Substitutions in a nanobody directed at ZapA

The target is cell division protein ZapA from Acetobacteraceae.

Target sequence, possibly a single domain: MGQVSIRLNGYVYNVGCQDGEEAHLYDMARHVEGWLQRARTLGGAASESKTLMMAALLMADEIFELKRRQISPQAETQIQQAEQLLRLEGARQDRLARLAGQAELLAAELERAS

Starting nanobody, numbered sequentially along the chain: EVQLVESGGGVVQPGGSLRLSCAASGFTSRLAAMYWYRQAAGIERELIASILGRVLRNYVDSVKGRFTISRDNSENTMYLQMNSLRAEDTGLYYCARREFPPDPDLPSKVYWGQGTLVTVSS

Computed backbone of the complex, before any changes:
């Protein structure tokens, strides 16, 4: 039974995990930190707990929107496969950047059309 | 082409009200932070109100209870209702919008409007 130290919003949390699950927990913590960074852009002073609560609300809203828009099973499978392959092969950063770059290229094409 | 256009500024007496609008066009992302900043002569631009998502709002103490940030259901237009205006509220009011990339490791981008002038004087 392993344990990992995760830094979120500048605070350290110790989380127990099964051996071999450490990388996944670190990856999930990185995503949560991204939502915390977004929450902090609201401005103003906020406690650790309030900032975590705001990030949780943003994540919940995103889940609501994903359900409303109904992400296709094929797209969901591709996202899961890309994250697994990147982690397993040590190429996760290239694949995430490629996916982000594809989304940015599509957005730019839509902006040129406007 | 992305664009933020403020409107609704003008001259008003102390105690009066104004409603500012910020129309956003050309933006494609659903989640964005939107802000109102104020700049008085000789002072750095000051964040006064912000909105993120549907329910997260923040205000600086000097405007709490007097100003209300809101947006329409389409999320393309943001408003600032300003009540009980004071002489110190005079300044240029800027709308700003922060776009978040899909990958949270990438930096966000901030876009600015041109500003709308609010003058509170007798």
């Amino acid at each position: 039974m392993g344990q990992v130290s995760i830094r979120l919003n500048g605070y350290v949390y110790n989380v127990g995990c099964q051996d071999g699950e450490e990388a996944h927990l670190y990856d999930m913590a990185r995503h949560v930190e991204g939502w915390l960074q977004r929450a902090r852009t609201l401005g103003g002073a906020a406690s650790e707990s309030k900032t975590l609560m705001m990030a949780a609300l943003l994540m919940a809203d995103e889940i609501f929107e994903l359900k409303r828009r109904q992400i296709s099973p094929q797209a969901e499978t591709q996202i899961q496969q890309a994250e697994q392959l990147l982690r397993l092969e040590g190429a996760r950063q290239d694949r995430l950047a490629r996916l982000a770059g594809q989304a940015e290229l599509l957005a730019a094409e839509l902006e040129r059309a406007s | 082409e992305v664009q933020l256009v403020e409107s609704g500024g003008g001259v008003v007496q102390p105690g009066g009200s104004l409603r500012l609008s910020c129309a956003a066009s050309g933006f494609t992302s659903r989640l964005a932070a939107m802000y109102w900043y104020r700049q008085a002569a000789g002072i750095e631009r000051e964040l006064i109100a912000s909105i993120l998502g549907r329910v997260l709002r923040n205000y600086v103490d000097s405007v709490k209870g007097r100003f209300t940030i809101s947006r329409d259901n389409s999320e393309n237009t943001m408003y600032l209702q300003m009540n009980s205006l004071r002489a110190e509220d005079t300044g240029l009011y800027y709308c700003a919008r922060r776009e978040f990339p899909p990958d949270p490791d990438l930096p966000s981008k901030v876009y600015w409007g041109q500003g709308t002038l609010v003058t509170v004087s007798s």

None of these binders has been made or assayed, so every structure and outcome is a prediction.

Trial 1. The binder substitution p.Leu56Trp, in CDR2, ranks far lower than the starting design, which remains the incumbent. Leu56 rests against a hydrophobic patch formed by target Leu42, Met54 and Leu58, whereas the tryptophan variant cannot be placed reliably on the target. The indole is probably too bulky for this site.

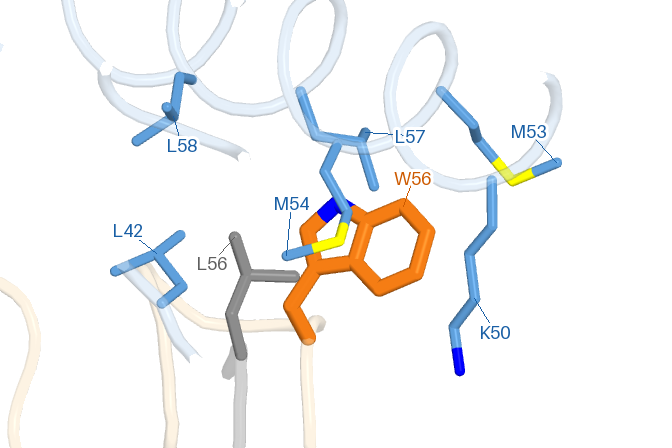
The p.Leu56Trp site, with the old side chain in gray, the new in orange, and target residues including Leu42, Met54 and Leu58 in blue. These views use one predicted model apiece and draw its polar contacts as dashes; a bond that most other predictions lack is treated as absent in the text.

Trial 2. With p.Asn58Tyr in CDR2, predicted affinity is higher, and the variant becomes the incumbent. Asparagine meets only target Leu42, while tyrosine also covers the adjoining loop at Gly43 and Gly44. Glycines leave their backbone exposed, plausibly offering the ring a flat surface.

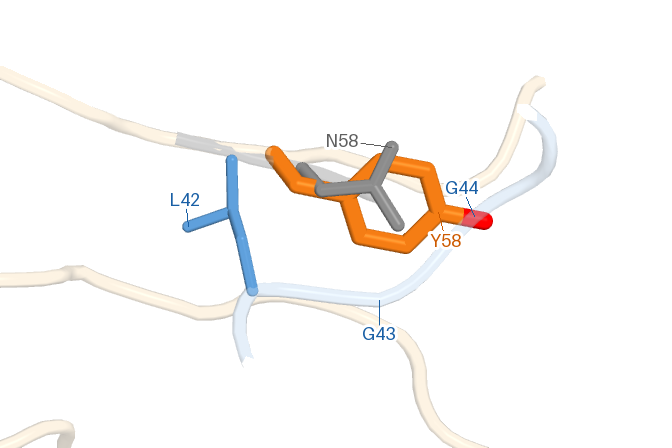
The p.Asn58Tyr site beside target Leu42, Gly43 and Gly44.

Trial 3. The pair p.Ala33Val (CDR1) and p.Leu52Ala (CDR2) ranks higher and is carried forward. Alanine at 33 only grazes target Thr41, but valine lies against Arg38 and Leu42. Binder position 52 gives up target Ala39 and Leu42 while keeping Leu58. Elsewhere, binder Asp103 gains a salt bridge to target Arg30. Moving bulk between the loops may improve the fit, though neither substitution can be credited alone.

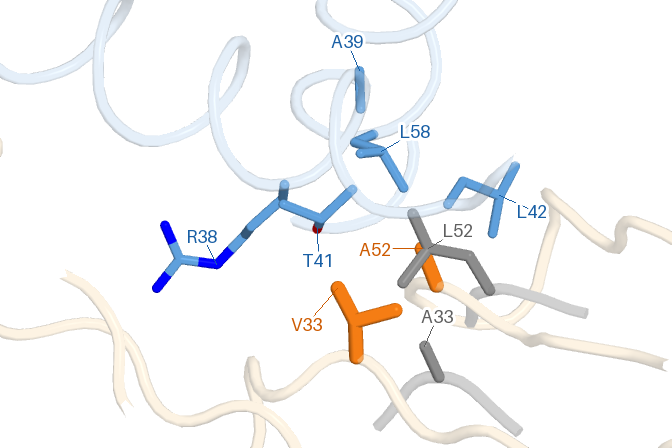
Substitutions p.Leu52Ala and p.Ala33Val with target Arg38, Ala39, Thr41, Leu42 and Leu58.

Trial 4. Combining p.Ser50Asp and p.Ala52Gly in CDR2 gives far lower predicted affinity. In the incumbent, Ser50 hydrogen-bonds to the backbone of target Leu42, and Ala52 touches target Leu58. The variant has no dependable binding geometry, so a buried charge or a loosened loop is only a possible cause.

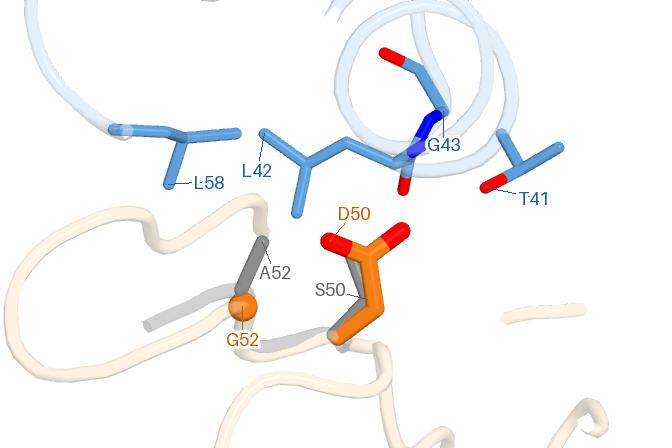
Substitutions p.Ser50Asp and p.Ala52Gly, overlaid on the incumbent's pose, with target Thr41, Leu42, Gly43 and Leu58.

Trial 5. The variant with p.Met34Leu and p.Tyr58Gly ranks lower. Binder position 34, in CDR1, makes no lasting target contact with either side chain. Glycine at 58 forfeits the ring's packing on target Leu42, Gly43 and Gly44, which is the likelier cause, although an internal effect of Leu34 is not excluded.

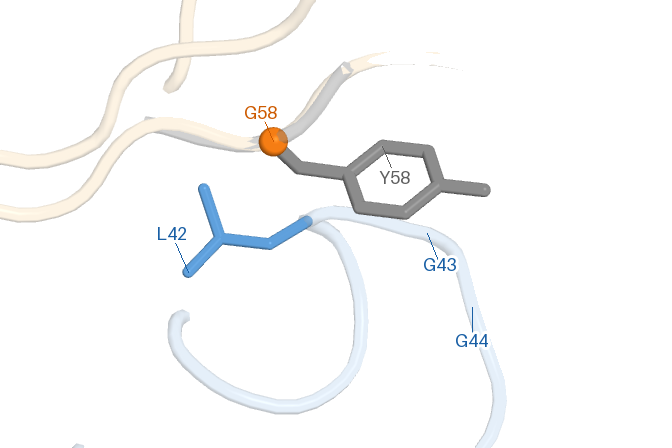
The p.Tyr58Gly site with target Leu42, Gly43 and Gly44.

Trial 6. With p.Phe100Lys in CDR3, predicted affinity is lower. Phenylalanine lies along target Gln37, Arg38 and Thr41, whereas lysine offers only a hydrogen bond to Gln37. Binder Asp103 also loses its salt bridge. A flexible cation seems a poor replacement for a ring on this helix face.

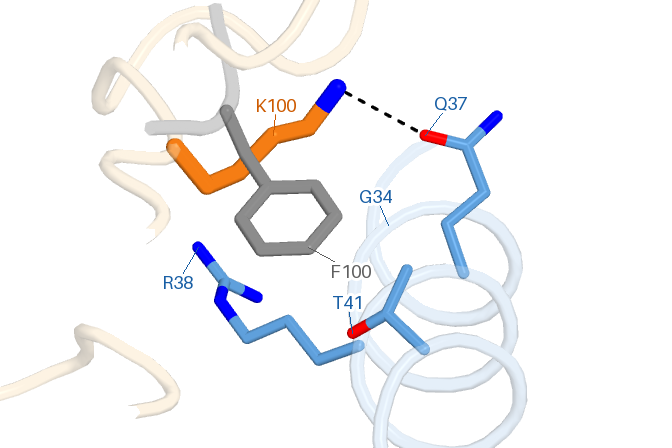
The p.Phe100Lys site with target Gly34, Gln37, Arg38 and Thr41.

Trial 7. Together, p.Val55Phe and p.Phe100Gln rank lower. At CDR2 position 55, phenylalanine touches target Leu57 and Asp61 just as valine does. Binder Gln100 hydrogen-bonds to target Gln37 and the Gly34 backbone but no longer reaches Thr41. New polar bonds may not repay lost aromatic packing, though either substitution could be responsible.

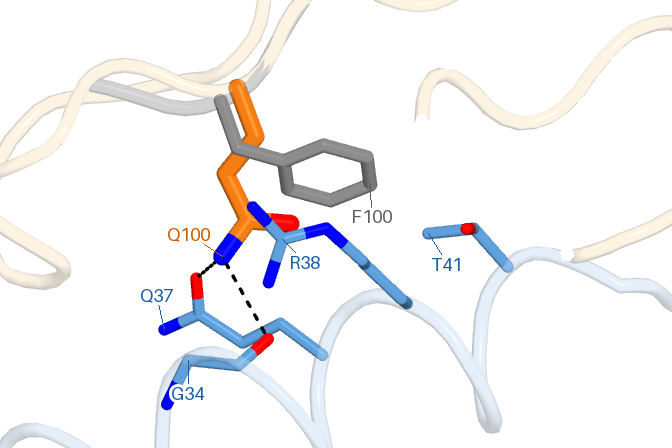
The p.Phe100Gln site with target Gly34, Gln37, Arg38 and Thr41.

Trial 8. For p.Ser50Tyr with p.Phe100Trp, predicted affinity is lower. Binder Tyr50 still touches target Leu42 but lacks serine's hydrogen bond to its backbone. Binder Trp100 exchanges target Gln37 for Leu42 and hydrogen-bonds to Thr41. Binder Val33 and Ala52 lose packing, suggesting that the larger rings displace their neighbors.

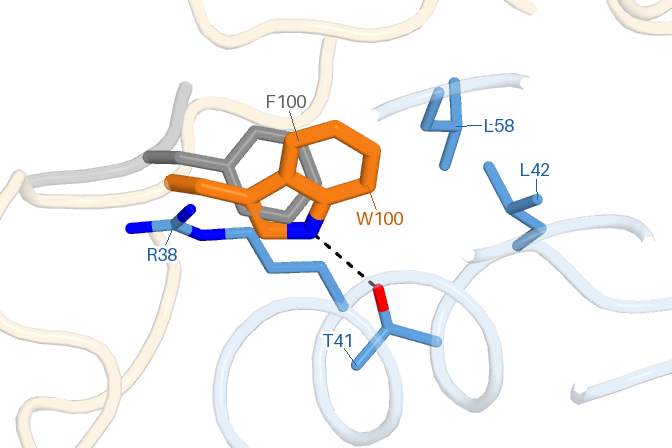
The p.Phe100Trp site, with the earlier binder overlaid on the new pose, near target Arg38, Thr41, Leu42 and Leu58.

Trial 9. The pair p.Leu31Asn (CDR1) and p.Arg54Ser (CDR2) ranks higher and joins the incumbent. Binder Asn31 preserves the contact with target Trp35 and the backbone hydrogen bond to Arg38, and adds packing against Arg38. Binder Ser54 hydrogen-bonds to target Asp61, giving up arginine's salt bridges to Asp61 and Glu65 but also its closeness to target Arg68. Relief of that charge repulsion may contribute, as may the added packing.

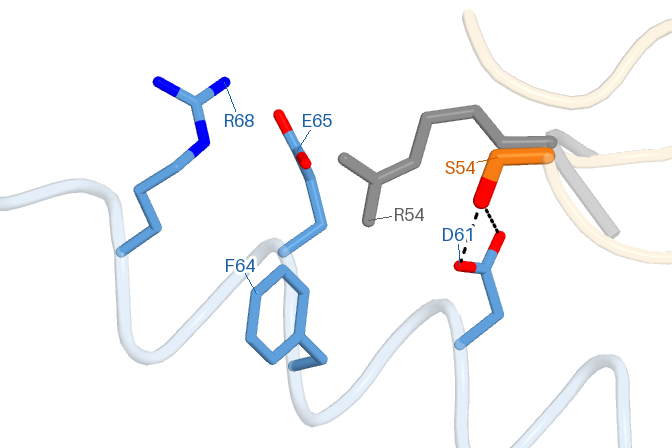
The p.Arg54Ser site with target Asp61, Phe64, Glu65 and Arg68.

Trial 10. In CDR3, p.Arg98Ala ranks lower. Arginine leans on target Thr41, while alanine makes no stable contact, and binder Asn31 and Val33 lose their hold on target Arg38 and Leu42, respectively. The long side chain appears to serve as a packing surface.

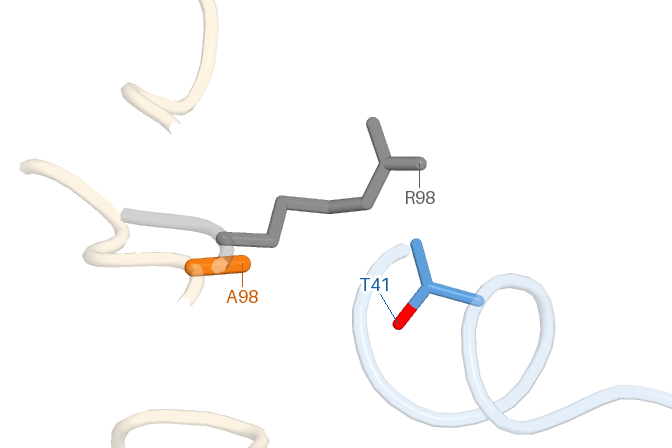
The p.Arg98Ala site with target Thr41.

Trial 11. With p.Ser54Arg and p.Tyr58Gly, predicted affinity is lower. Binder Arg54 regains a salt bridge to target Asp61, but Gly58 abandons target Leu42, Gly43 and Gly44. The parallel with trial 5 points to the missing ring without isolating it.

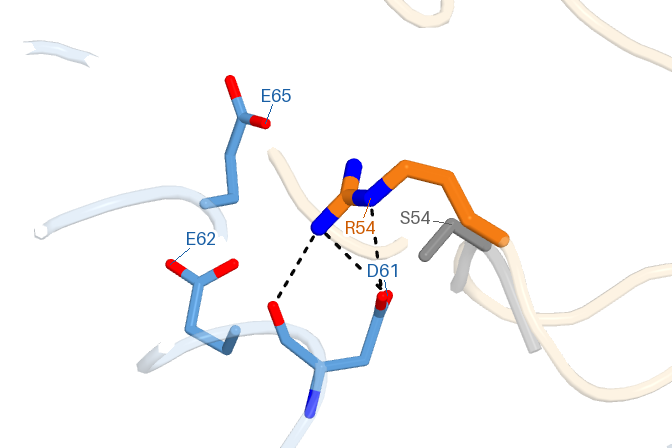
The p.Ser54Arg site, with the earlier binder overlaid on the new pose, near target Asp61, Glu62 and Glu65.

Trial 12. The CDR3 substitution p.Asp103Tyr ranks lower. Aspartate forms a salt bridge with target Arg30, whereas tyrosine finds no steady partner, and packing by binder Val33, Ala52 and Phe100 also diminishes. The charge pair probably helps anchor the loop.

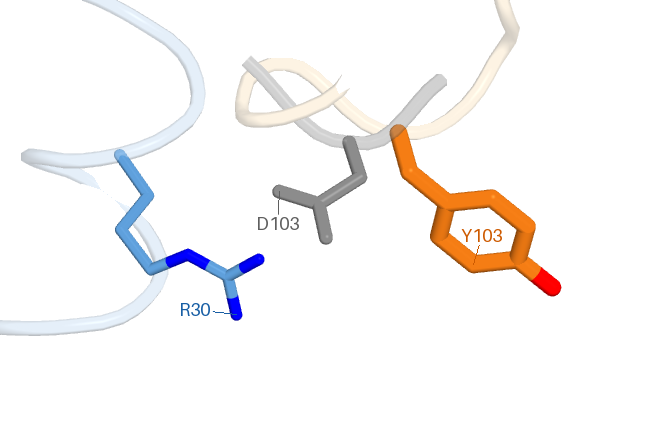
The p.Asp103Tyr site with target Arg30.

Trial 13. For p.Tyr35Arg in CDR1, predicted affinity is far lower. Tyrosine packs against target Thr41 and hydrogen-bonds to its side chain and backbone. Arginine keeps all but the side-chain bond, while binder Val33 and Val55 slip from target Leu42 and Leu57. These modest changes do not fully explain so large a fall.

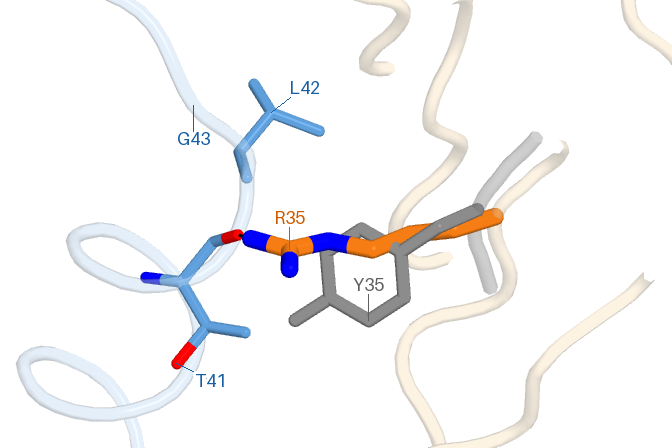
The p.Tyr35Arg site with target Thr41, Leu42 and Gly43.

Trial 14. The combination of p.Tyr58Lys and p.Arg98Val ranks far lower. Binder Lys58 retains target Leu42 but replaces packing across the glycines with a hydrogen bond to the Gly43 backbone. Binder Val98 loses target Thr41. Losses at the two sites may compound each other.

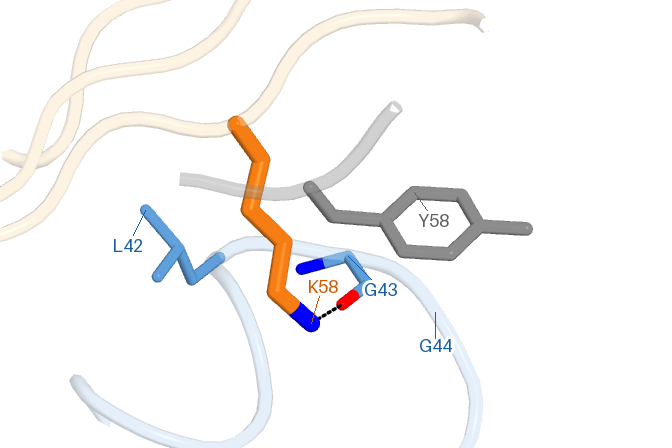
The p.Tyr58Lys site with target Leu42, Gly43 and Gly44.

Trial 15. With p.Ile51Glu and p.Leu56Tyr in CDR2, the variant ranks far lower. Isoleucine only brushes target Leu42, and glutamate makes no lasting contact. Binder Tyr56 keeps target Leu42 and Met54 but loses Leu57 and Leu58, while binder Asn31 parts from target Trp35 and Arg38. An ill-fitting ring, a charge that disturbs the loop, or both could be responsible.

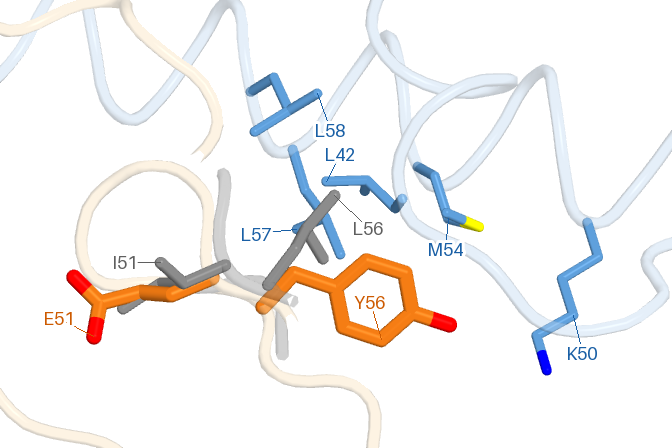
Substitutions p.Leu56Tyr and p.Ile51Glu with target Leu42, Lys50, Met54, Leu57 and Leu58.

Trial 16. With p.Arg98Ser, predicted affinity is lower. Serine, like alanine, lacks arginine's contact with target Thr41. No other contact changes here, which strengthens the inference that reach matters at binder position 98.

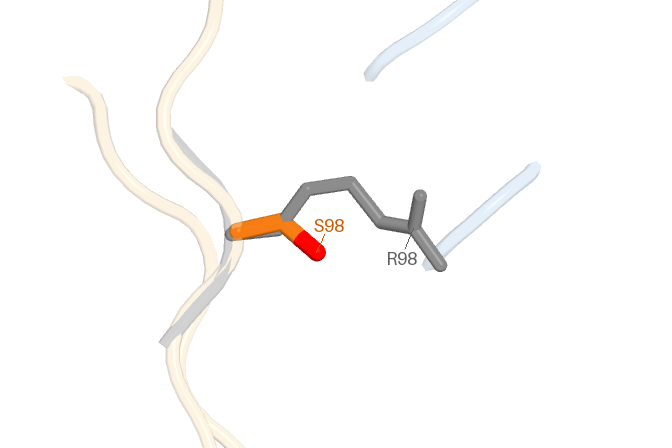
The p.Arg98Ser site, with the earlier binder overlaid on the new pose.

Trial 17. The substitution p.Leu56Phe ranks lower. The ring retains target Met54, Leu57 and Leu58 but misses Leu42, and binder Ala52 and Val55 lose packing nearby. Taken with the tryptophan and tyrosine variants, this suggests that the patch selects for leucine's size and shape as well as its hydrophobicity.

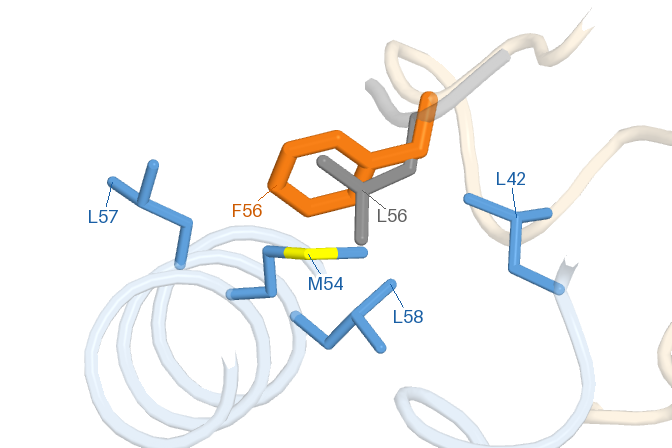
The p.Leu56Phe site with target Leu42, Met54, Leu57 and Leu58.

Trial 18. Pairing p.Ser54Arg with p.Phe100Glu gives lower predicted affinity. Binder Arg54 trades serine's hydrogen bonds for salt bridges to target Asp61 and Glu65. Binder Glu100 merely skims target Gln37 and Arg38 and leaves Thr41. Loss of the phenyl ring is a plausible cause, consistent with trial 6, although arginine may contribute.

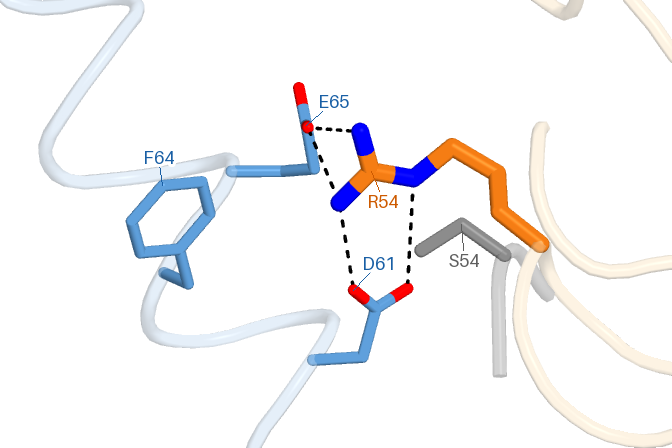
The p.Ser54Arg site with target Asp61, Phe64 and Glu65.

Trial 19. The variant carrying p.Asn31Arg and p.Val55Tyr ranks lower. Binder Arg31 keeps target Trp35 and gains a salt bridge to Glu62, but releases Arg38. Binder Tyr55 loses target Leu57, and binder Leu56 loses target Leu42. The new charge pair apparently cannot offset these losses.

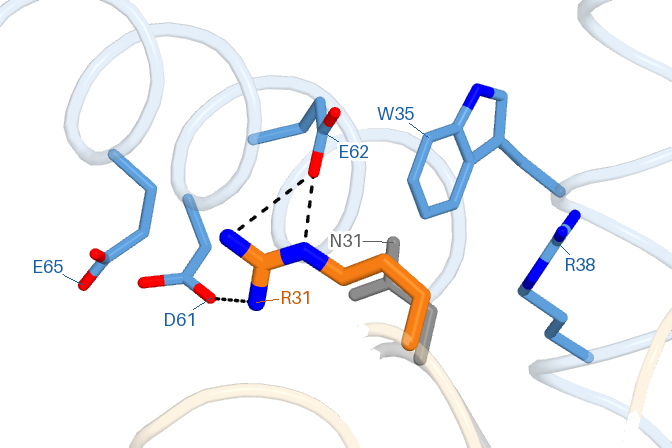
The p.Asn31Arg site with target Trp35, Arg38, Asp61, Glu62 and Glu65.

The best design is the incumbent from trial 9, carrying p.Leu31Asn, p.Ala33Val, p.Leu52Ala, p.Arg54Ser and p.Asn58Tyr. It ranks far higher than the start, and its interface is modelled with moderate confidence.

Final sequence: EVQLVESGGGVVQPGGSLRLSCAASGFTSRNAVMYWYRQAAGIERELIASIAGSVLRYYVDSVKGRFTISRDNSENTMYLQMNSLRAEDTGLYYCARREFPPDPDLPSKVYWGQGTLVTVSS

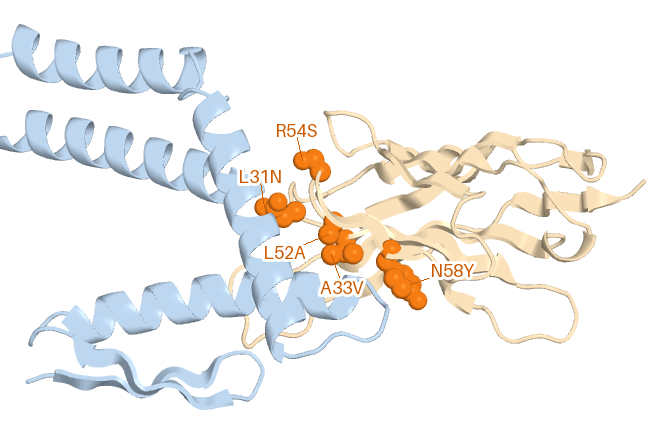
The final complex, with the target in pale blue, the binder in pale orange, and side chains that differ from the start as orange spheres.

The predictions favor a binder that fits closely around target Thr41 and Leu42. On the binder, this means leucine at 56 for the hydrophobic patch, tyrosine at 58 over the glycine loop, and Tyr35 and the long Arg98 against target Thr41. In CDR3, they favor phenylalanine at 100 along the helix and aspartate at 103 opposite target Arg30. Support for binder Asn31, Val33, Ser50, Ala52, Ser54 and Val55 comes only from paired substitutions, but points toward compact side chains there.

The predictions disfavor aromatics at binder position 56, arginine at 35, short residues at 98, and loss of the ring at 58 or 100 or the acid at 103. Variants that gain a hydrogen bond or salt bridge while surrendering established packing generally rank lower.